Engineer: The antibody Fv covers a surface of loop, strand and helix on a YlxR domain-containing protein from Mycoplasmatota, where leucines lie among polar and charged side chains.

The target is: MKTETKRKCFISNEFYSTQELLRFNYNKKTNEIVLDLNNELKGRGAYFYPTQTNWNLIVKNKGLNRAFRTNVSRETYTKISEQLEELKCLK

The starting Fv is: VH: QVQLVQSGAEVKKPGASVKVSCKAFGYDFDPGGMHWVRQAPGQGLEWVGWISPSDGDTNYAQKFQGRVTMTRDTSISTAYMELSRLRSDDTAVYYCARPHYLELKLHIEIYWGQGTMVTVSS VL: DIQMTQSPSSVSASVGDRVTIACRASQSLQFKFNWYQQRPGKAPQLLIYAKRKLTSGVPSRFSGSGSGTDFTLTINSLQPEDFATYYCQQTVSEPRTFGGGTKLEIK

Backbone model:
């Protein structure tokens, strides 16, 4: 039987298996947000289904700011956008 | 710059236990988990388990459930893997491995210990 | 558990050759997939992560590709230092299973 844990995409509110999602990690001590590709970081997580539409909504609506209740710079959004493009992981 | 140094080789009889240590140098130990991977002579890599940093739980491959315990002591930057009720087919090199994320870039590195040979023979 | 089937188990090749190593997962993966190189008597080293991203210092003659359940590692223009055993690994779920390995030998 396959292991199947469902989590909500924080921007679309639709449910997916955890394997289909990307995790953002927020480190409260350093106030840093990074992609946690292998779910290996200690901080607070937010999960999204990696489509261009969902990422555009996250950027447009300051989705990371709301998910982590912190100020997130334009430079952080740009860096993450570049990383997502480098990975070619947006559907 | 990060170095993982494992305890030395061990020779054990069937039924005994072994505890392998893995000490980290040159970096903050606590933010991530430590993986353990073994390799029997002439064989491939086998994932044994890890301590998840996000929820603090241990996750072991099913075949080791009940025989392996993974712990850590952050005050001395050391992780441990204990395997009990040893059998001859537990003879392997045991590696610790630590992913490292460069927080300003999307670059993942994995630091490996040098390996610890555990030999189980009567 | 996600099973990882790697092929071939060994391959003989000459310096300068192009080699392709395949790995198939028992269920669809996204990009959480790694390749490792292991030289005799040494610990494994991460070669490729996230399916196609080369680890720092890895030559561009290495590349990763694939989707769904089928993934490949390609080595263009083999060099003497490339003769090693290669392993794939899925990092989607625990246990983070490895493929059985492909030994690349000099012809």
């Amino acid at each position: 039987m396959k292991t199947e844990t469902k989590r909500k995409c924080f921007i679309s509110n639709e449910f997916y298996s955890t394997q289909e999602l990307l995790r953002f990690n927020y480190n409260k001590k350093t106030n840093e947000i990074v992609l946690d590709l292998n779910n290996e970081l200690k901080g607070r997580g937010a999960y999204f289904y990696p489509t261009q539409t969902n990422w555009n909504l996250i950027v447009k609506n300051k989705g990371l700011n709301r998910a982590f209740r912190t100020n997130v710079s334009r430079e952080t959004y740009t860096k993450i956008s570049e990383q997502l493009e480098e990975l070619k992981c947006l559907k | 710059q990060v170095q993982l140094v494992q305890s030395g080789a061990e020779v054990k009889k069937p039924g005994a236990s072994v505890k392998v240590s893995c000490k980290a140098f040159g970096y903050d130990f606590d933010p991530g988990g430590m993986h353990w991977v073994r390799q029997a002579p002439g064989q491939g890599l086998e994932w044994v388990g890890w301590i998840s940093p996000s929820d603090g739980d241990t996750n072991y491959a099913q075949k080791f459930q009940g025989r392996v315990t993974m712990t850590r002591d952050t005050s001395i930057s050391t992780a441990y893997m204990e395997l009990s009720r040893l059998r001859s087919d537990d003879t392997a090199v045991y590696y610790c491995a630590r992913p490292h994320y460069l927080e300003l870039k999307l670059h993942i590195e994995i630091y490996w210990g040098q390996g610890t040979m555990v030999t189980v023979s009567s | 558990d996600i099973q990882m089937t790697q092929s071939p188990s060994s391959v003989s090749a000459s310096v300068g050759d192009r080699v392709t190593i395949a790995c198939r997962a028992s269920q669809s993966l996204q990009f959480k997939f790694n390749w490792y190189q292991q030289r005799p008597g040494k610990a494994p080293q991460l070669l490729i992560y996230a399916k196609r991203k080369l680890t720092s210092g890895v030559p561009s003659r290495f590349s990763g590709s694939g989707s769904g359940t089928d993934f490949t590692l390609t080595i263009n223009s083999l060099q003497p230092e490339d003769f090693a055993t290669y392993y794939c690994q899925q990092t989607v779920s625990e246990p983070r299973t490895f493929g059985g390995g492909t030994k690349l030998e000099i012809k």

Analyst: Structures here are computed, as is each verdict on stronger, weaker or unchanged binding; nothing is measured. Numbering runs sequentially along each chain, without an antibody scheme.

Engineer: What does heavy-chain L106->D/I108->V do in CDR-H3?

Analyst: It is expected to reduce affinity, so the start remains the running best. Both original side chains rest against target L37, and heavy-chain L106 also meets target Q83 and L87. The variant cannot be placed reliably, but adding charge and removing bulk probably suits this greasy patch poorly.

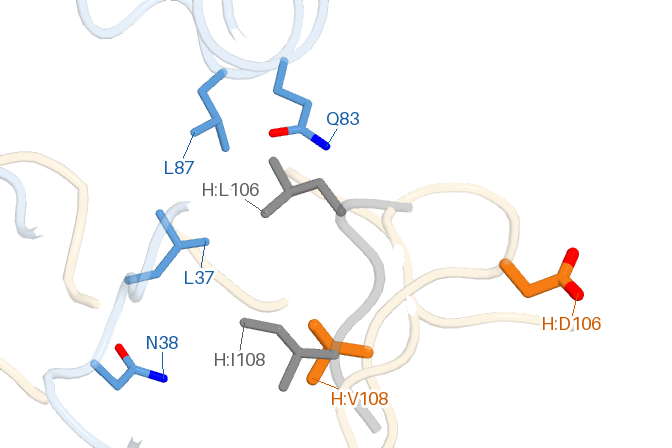
Heavy-chain L106->D/I108->V laid onto the earlier pose near target L37 and L87, with old side chains gray, new ones orange and target residues blue. Only one of the repeated predictions is pictured each time, with dashes for its possible hydrogen bonds; the text follows the consensus of the predictions, so the two can differ.

Engineer: And heavy-chain G33->L/P99->F, in CDR-H1 and CDR-H3?

Analyst: This pair is expected to enhance affinity and is carried forward. Where glycine only grazes target E40, leucine lies against it and forms a backbone-to-backbone hydrogen bond. Phenylalanine keeps proline's contact with target E40 and adds N38. The larger side chains plausibly fill space around this loop, though their contributions cannot be separated.

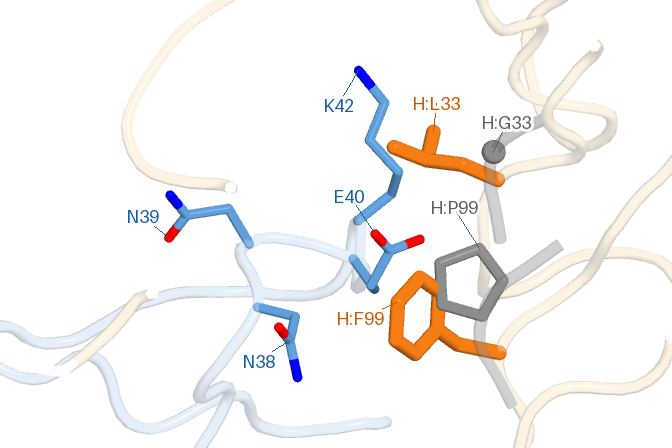
Heavy-chain G33->L/P99->F beside target N38, E40 and K42.

Engineer: What about heavy-chain G32->H/E103->L, in the same loops?

Analyst: Predicted affinity holds level, so neither is kept. Histidine makes fuller contact with target L41, and leucine removes an acid near target E32. Light-chain hydrogen bonds to target N38 and N39 disappear, however, perhaps cancelling those gains.

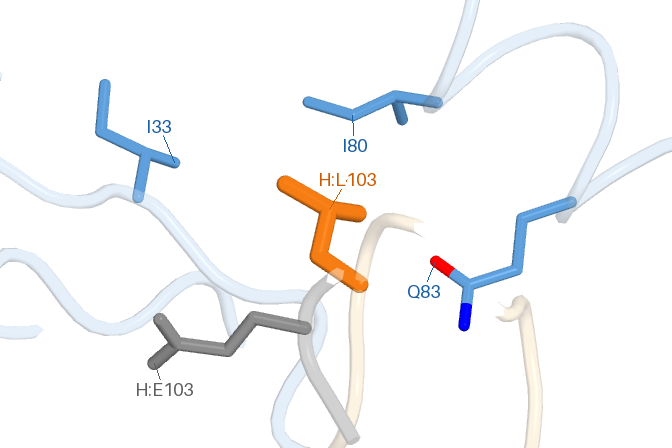
Heavy-chain E103->L near target I33, I80 and Q83, with the old binder laid onto the new pose.

Engineer: How does heavy-chain S52->D/Y101->Q fare?

Analyst: It is expected to preserve affinity, and the running best stands. The CDR-H2 aspartate gains a salt bridge to target K42. In CDR-H3, glutamine trades tyrosine's hydrogen bond to target D36 for bonds to the backbone of L35 and L37. The new contacts bring no evident net benefit.

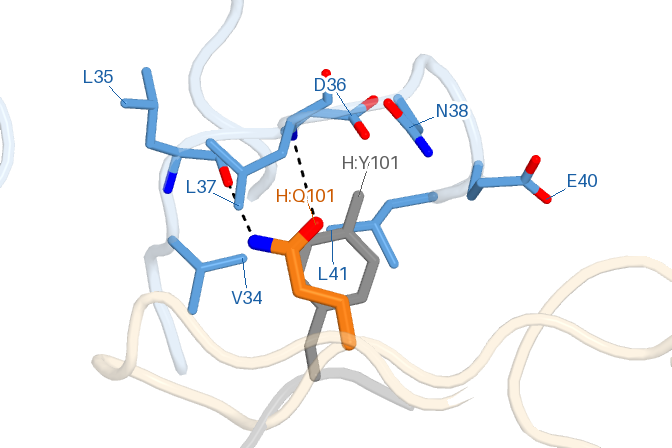
Heavy-chain Y101->Q beside target L35, D36 and L37.

Engineer: What of light-chain K32->Q alone, in CDR-L1?

Analyst: The substitution is expected to enhance affinity and is retained. Contacts explain this poorly: lysine hydrogen-bonds to target N39, whereas glutamine merely brushes that loop. Elsewhere, heavy-chain L106 gains contact with target Q83, and light-chain Q30 with target E20.

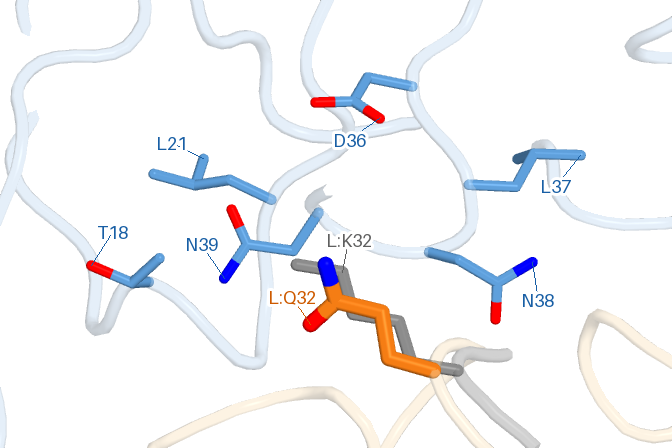
Light-chain K32->Q near target D36, L37 and N39.

Engineer: And light-chain T91->L/R96->Y, in CDR-L3?

Analyst: That is expected to reduce affinity sharply and is discarded. Threonine hydrogen-bonds to target N38, while arginine holds the backbone of target N38 and N39 and pairs with E40. No dependable pose emerges for the variant; bulky, uncharged replacements may disrupt this polar network.

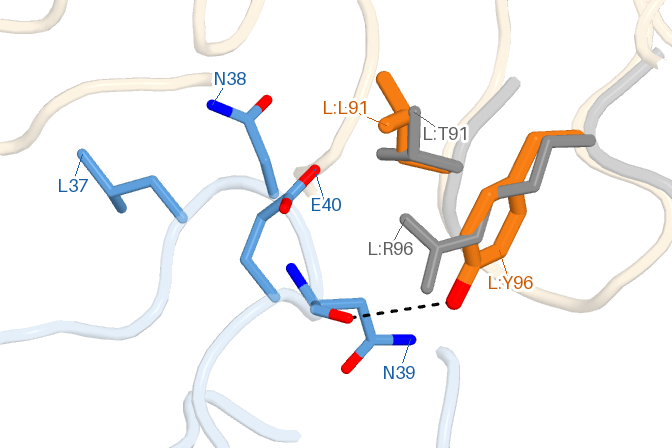
Light-chain T91->L/R96->Y with target N38, N39 and E40.

Engineer: What happens with heavy-chain Y101->Q/E103->P?

Analyst: Together they are expected to enhance affinity, giving a new running best. Glutamine again bonds to the backbone of target L35 and L37, while proline rests against target E32, replacing a like charge. Relieved repulsion may help, but earlier variants with this glutamine or without this acid are neutral, so context probably matters.

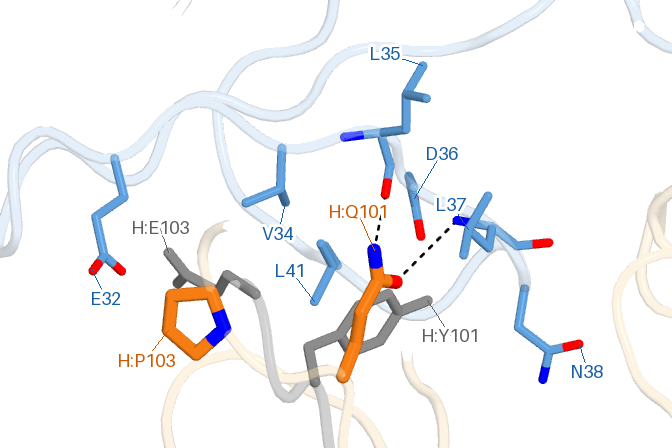
Heavy-chain Y101->Q/E103->P along target E32, L35 and L37.

Engineer: How about heavy-chain F99->L/light-chain R52->N?

Analyst: This variant is expected to reduce affinity and is dropped. Leucine still meets target N38 and E40, but may fill the space less well than a ring. In CDR-L2, asparagine removes a like charge near target K88 but also loses arginine's contact with it. Either substitution could be responsible.

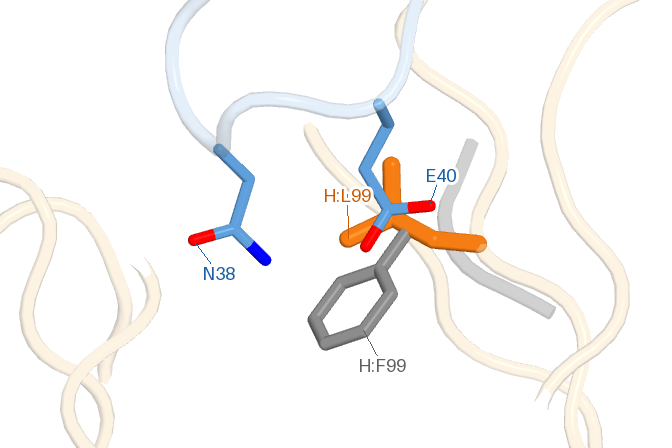
Heavy-chain F99->L beside target N38 and E40.

Engineer: What does light-chain V92->A/S93->V do in CDR-L3?

Analyst: It is expected to enhance affinity, and both substitutions stay. Alanine preserves the contact with target Q19 and the backbone hydrogen bond to target N39. Serine hardly reaches the target, whereas the new valine covers T18 and Q19. Light-chain I2 and L29 also close around target Q19, suggesting a snugger fit on this helix.

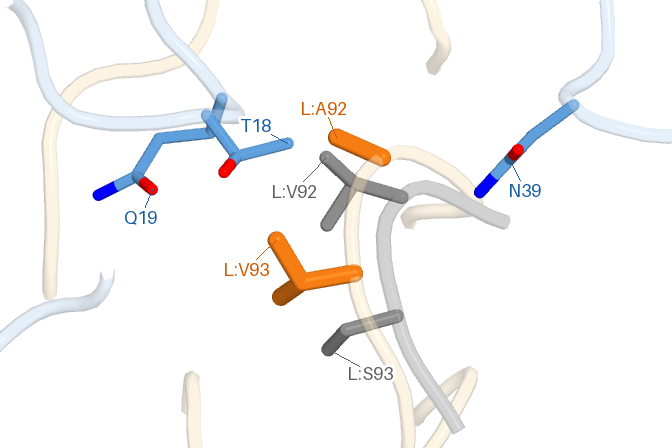
Light-chain V92->A/S93->V near target T18, Q19 and N39.

Engineer: And heavy-chain L104->T/light-chain R96->K?

Analyst: Little change in affinity is expected, so neither is adopted. Leucine and threonine both just skim target Q83. Lysine loses arginine's salt bridge to target E40 but keeps its bonds to the backbone of N38 and N39, which may matter more.

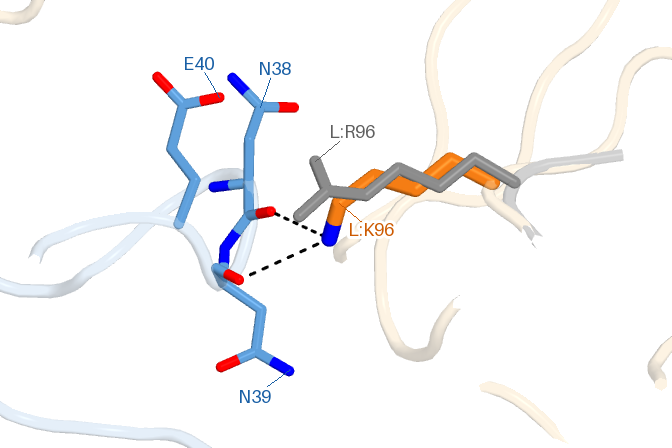
Light-chain R96->K beside target N38, N39 and E40.

Engineer: What about heavy-chain S54->E/light-chain Q30->I?

Analyst: Modelled affinity is similar, leaving the running best in place. The CDR-H2 glutamate scarcely reaches target K29. In CDR-L1, isoleucine gives up hydrogen bonds to the backbone of target Q19 and E20 while adding contact with L22, apparently an even trade.

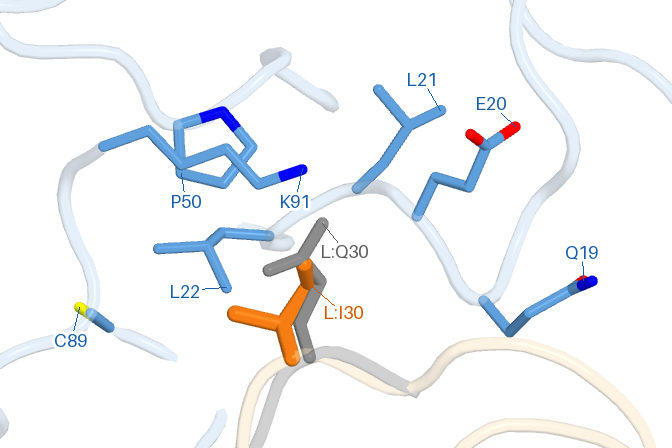
Light-chain Q30->I among target Q19, E20, L22 and P50.

Engineer: How does light-chain A92->S/E94->L compare?

Analyst: The pair is expected to reduce affinity and is set aside. Serine keeps the backbone bond to target N39, but it and light-chain I2 and L29 all lose contact with target Q19. The new leucine finds no lasting partner. Looser packing around that helix is a plausible cause.

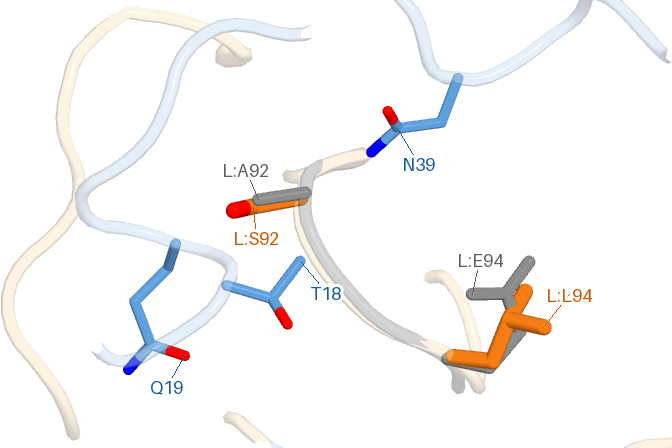
Light-chain A92->S/E94->L near target T18, Q19 and N39.

Engineer: And heavy-chain K105->T/light-chain F31->I?

Analyst: These are expected to enhance affinity and join the running best. The CDR-L1 isoleucine keeps phenylalanine's contact with target L22 and exchanges L37 for L87, perhaps fitting better among the leucines. Threonine, like lysine, only grazes target Q83, but neighbouring heavy-chain L104 now meets target E32, so neither substitution earns sole credit.

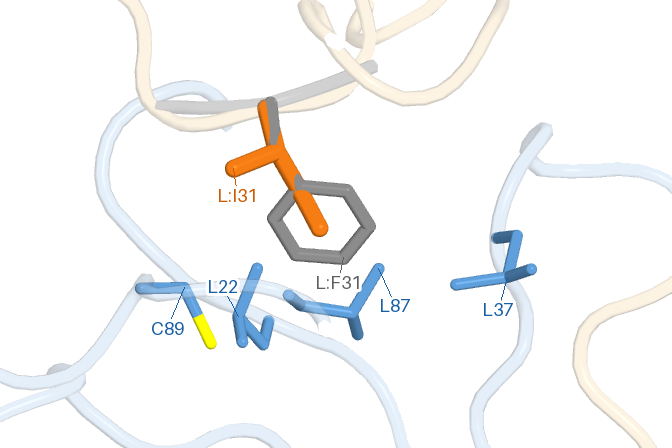
Light-chain F31->I among target L22, L37 and L87.

Engineer: What of light-chain T91->V/R96->K?

Analyst: Affinity is expected to stay about the same, and the variant is not kept. Valine touches target N38 without threonine's hydrogen bonds; lysine again holds the target backbone without the E40 salt bridge. Staying close in shape and charge may explain why this pair is tolerated, unlike leucine with tyrosine.

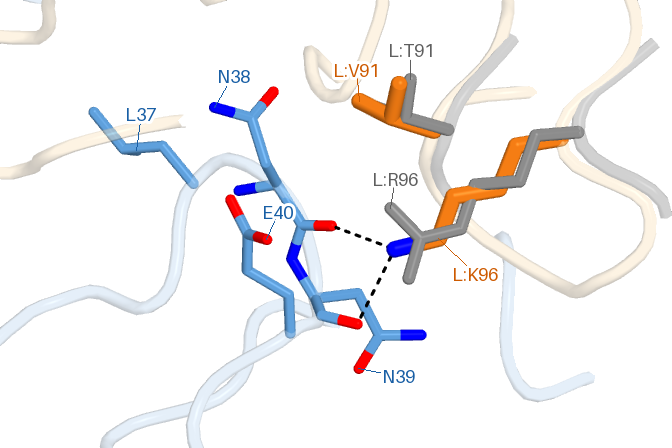
Light-chain T91->V/R96->K beside target N38, N39 and E40.

Engineer: And light-chain T91->V by itself?

Analyst: It too is expected to preserve affinity, so threonine stays. Valine retains the contact with target N38 and the backbone bond to N39, suggesting that the hydroxyl's bond to N38 is dispensable.

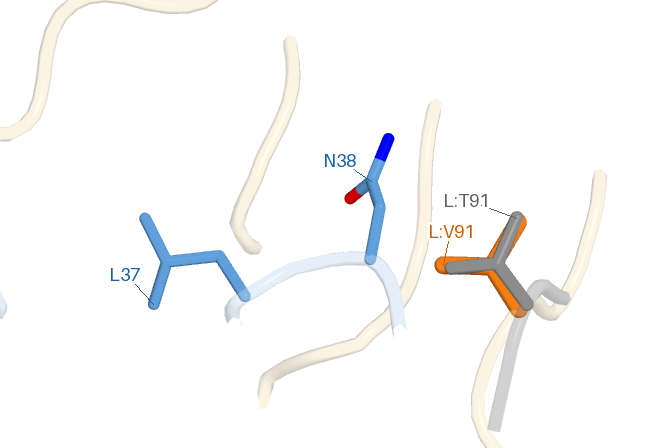
Light-chain T91->V near target L37 and N38.

Engineer: What does heavy-chain D28->T/light-chain K53->L do?

Analyst: No appreciable shift in affinity is predicted, and neither is adopted. The CDR-H1 position has no stable target contact either way. The CDR-L2 leucine keeps lysine's contact with target L87 but loses its salt bridge to E86. A new bridge between heavy-chain D55 and target K42 may compensate.

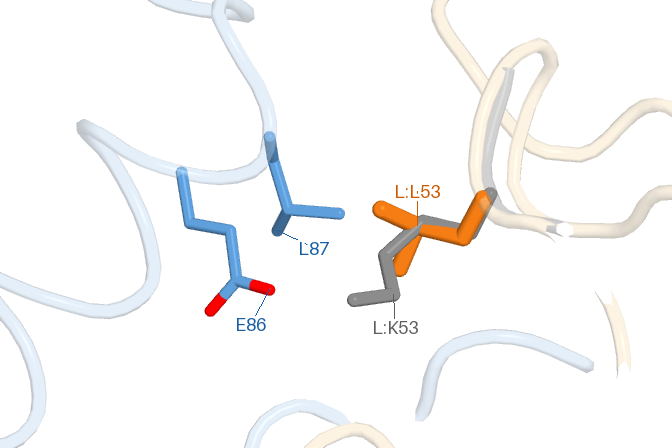
Light-chain K53->L beside target E86 and L87.

Engineer: Which design is best overall?

Analyst: The one carrying heavy-chain G33->L/P99->F/Y101->Q/E103->P/K105->T and light-chain F31->I/K32->Q/V92->A/S93->V. These are expected to enhance affinity greatly over the start, and the interface is confidently modelled.

Its sequence is: VH: QVQLVQSGAEVKKPGASVKVSCKAFGYDFDPGLMHWVRQAPGQGLEWVGWISPSDGDTNYAQKFQGRVTMTRDTSISTAYMELSRLRSDDTAVYYCARFHQLPLTLHIEIYWGQGTMVTVSS VL: DIQMTQSPSSVSASVGDRVTIACRASQSLQIQFNWYQQRPGKAPQLLIYAKRKLTSGVPSRFSGSGSGTDFTLTINSLQPEDFATYYCQQTAVEPRTFGGGTKLEIK

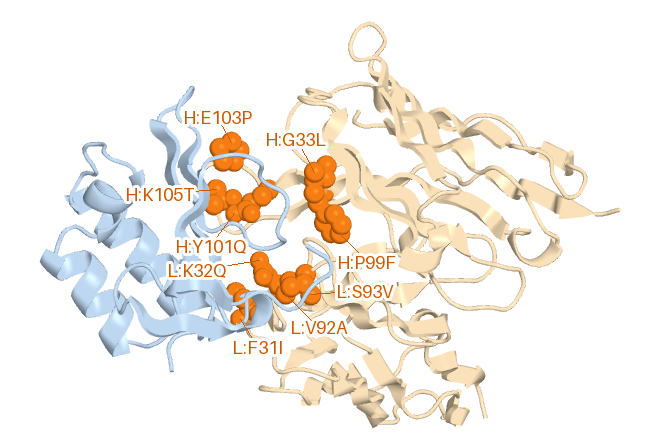
The final complex, with the target pale blue, the binder pale orange and side chains that differ from the start as orange spheres.

Engineer: So what does this target want from a binder?

Analyst: The predictions favor enclosing the target's N38 to K42 loop with large hydrophobic side chains, heavy-chain L33 and F99. They also favor hydrogen-bond donors facing its backbone from L35 to N39: glutamine at heavy-chain 101 and light-chain 32, and arginine or lysine at light-chain 96. Aliphatic heavy-chain L106 and I108 and light-chain I31 suit the target's L22, L37 and L87 patch, while compact light-chain A92 and V93 suit target T18 and Q19.

The warnings all come from paired substitutions. The predictions disfavor charge and lost bulk at heavy-chain 106 and 108, bulky uncharged residues at light-chain 91 and 96, shrinking heavy-chain F99 together with light-chain R52, and uncovering target Q19. Close fit and bonds to the target backbone appear to matter more than any single salt bridge varied here.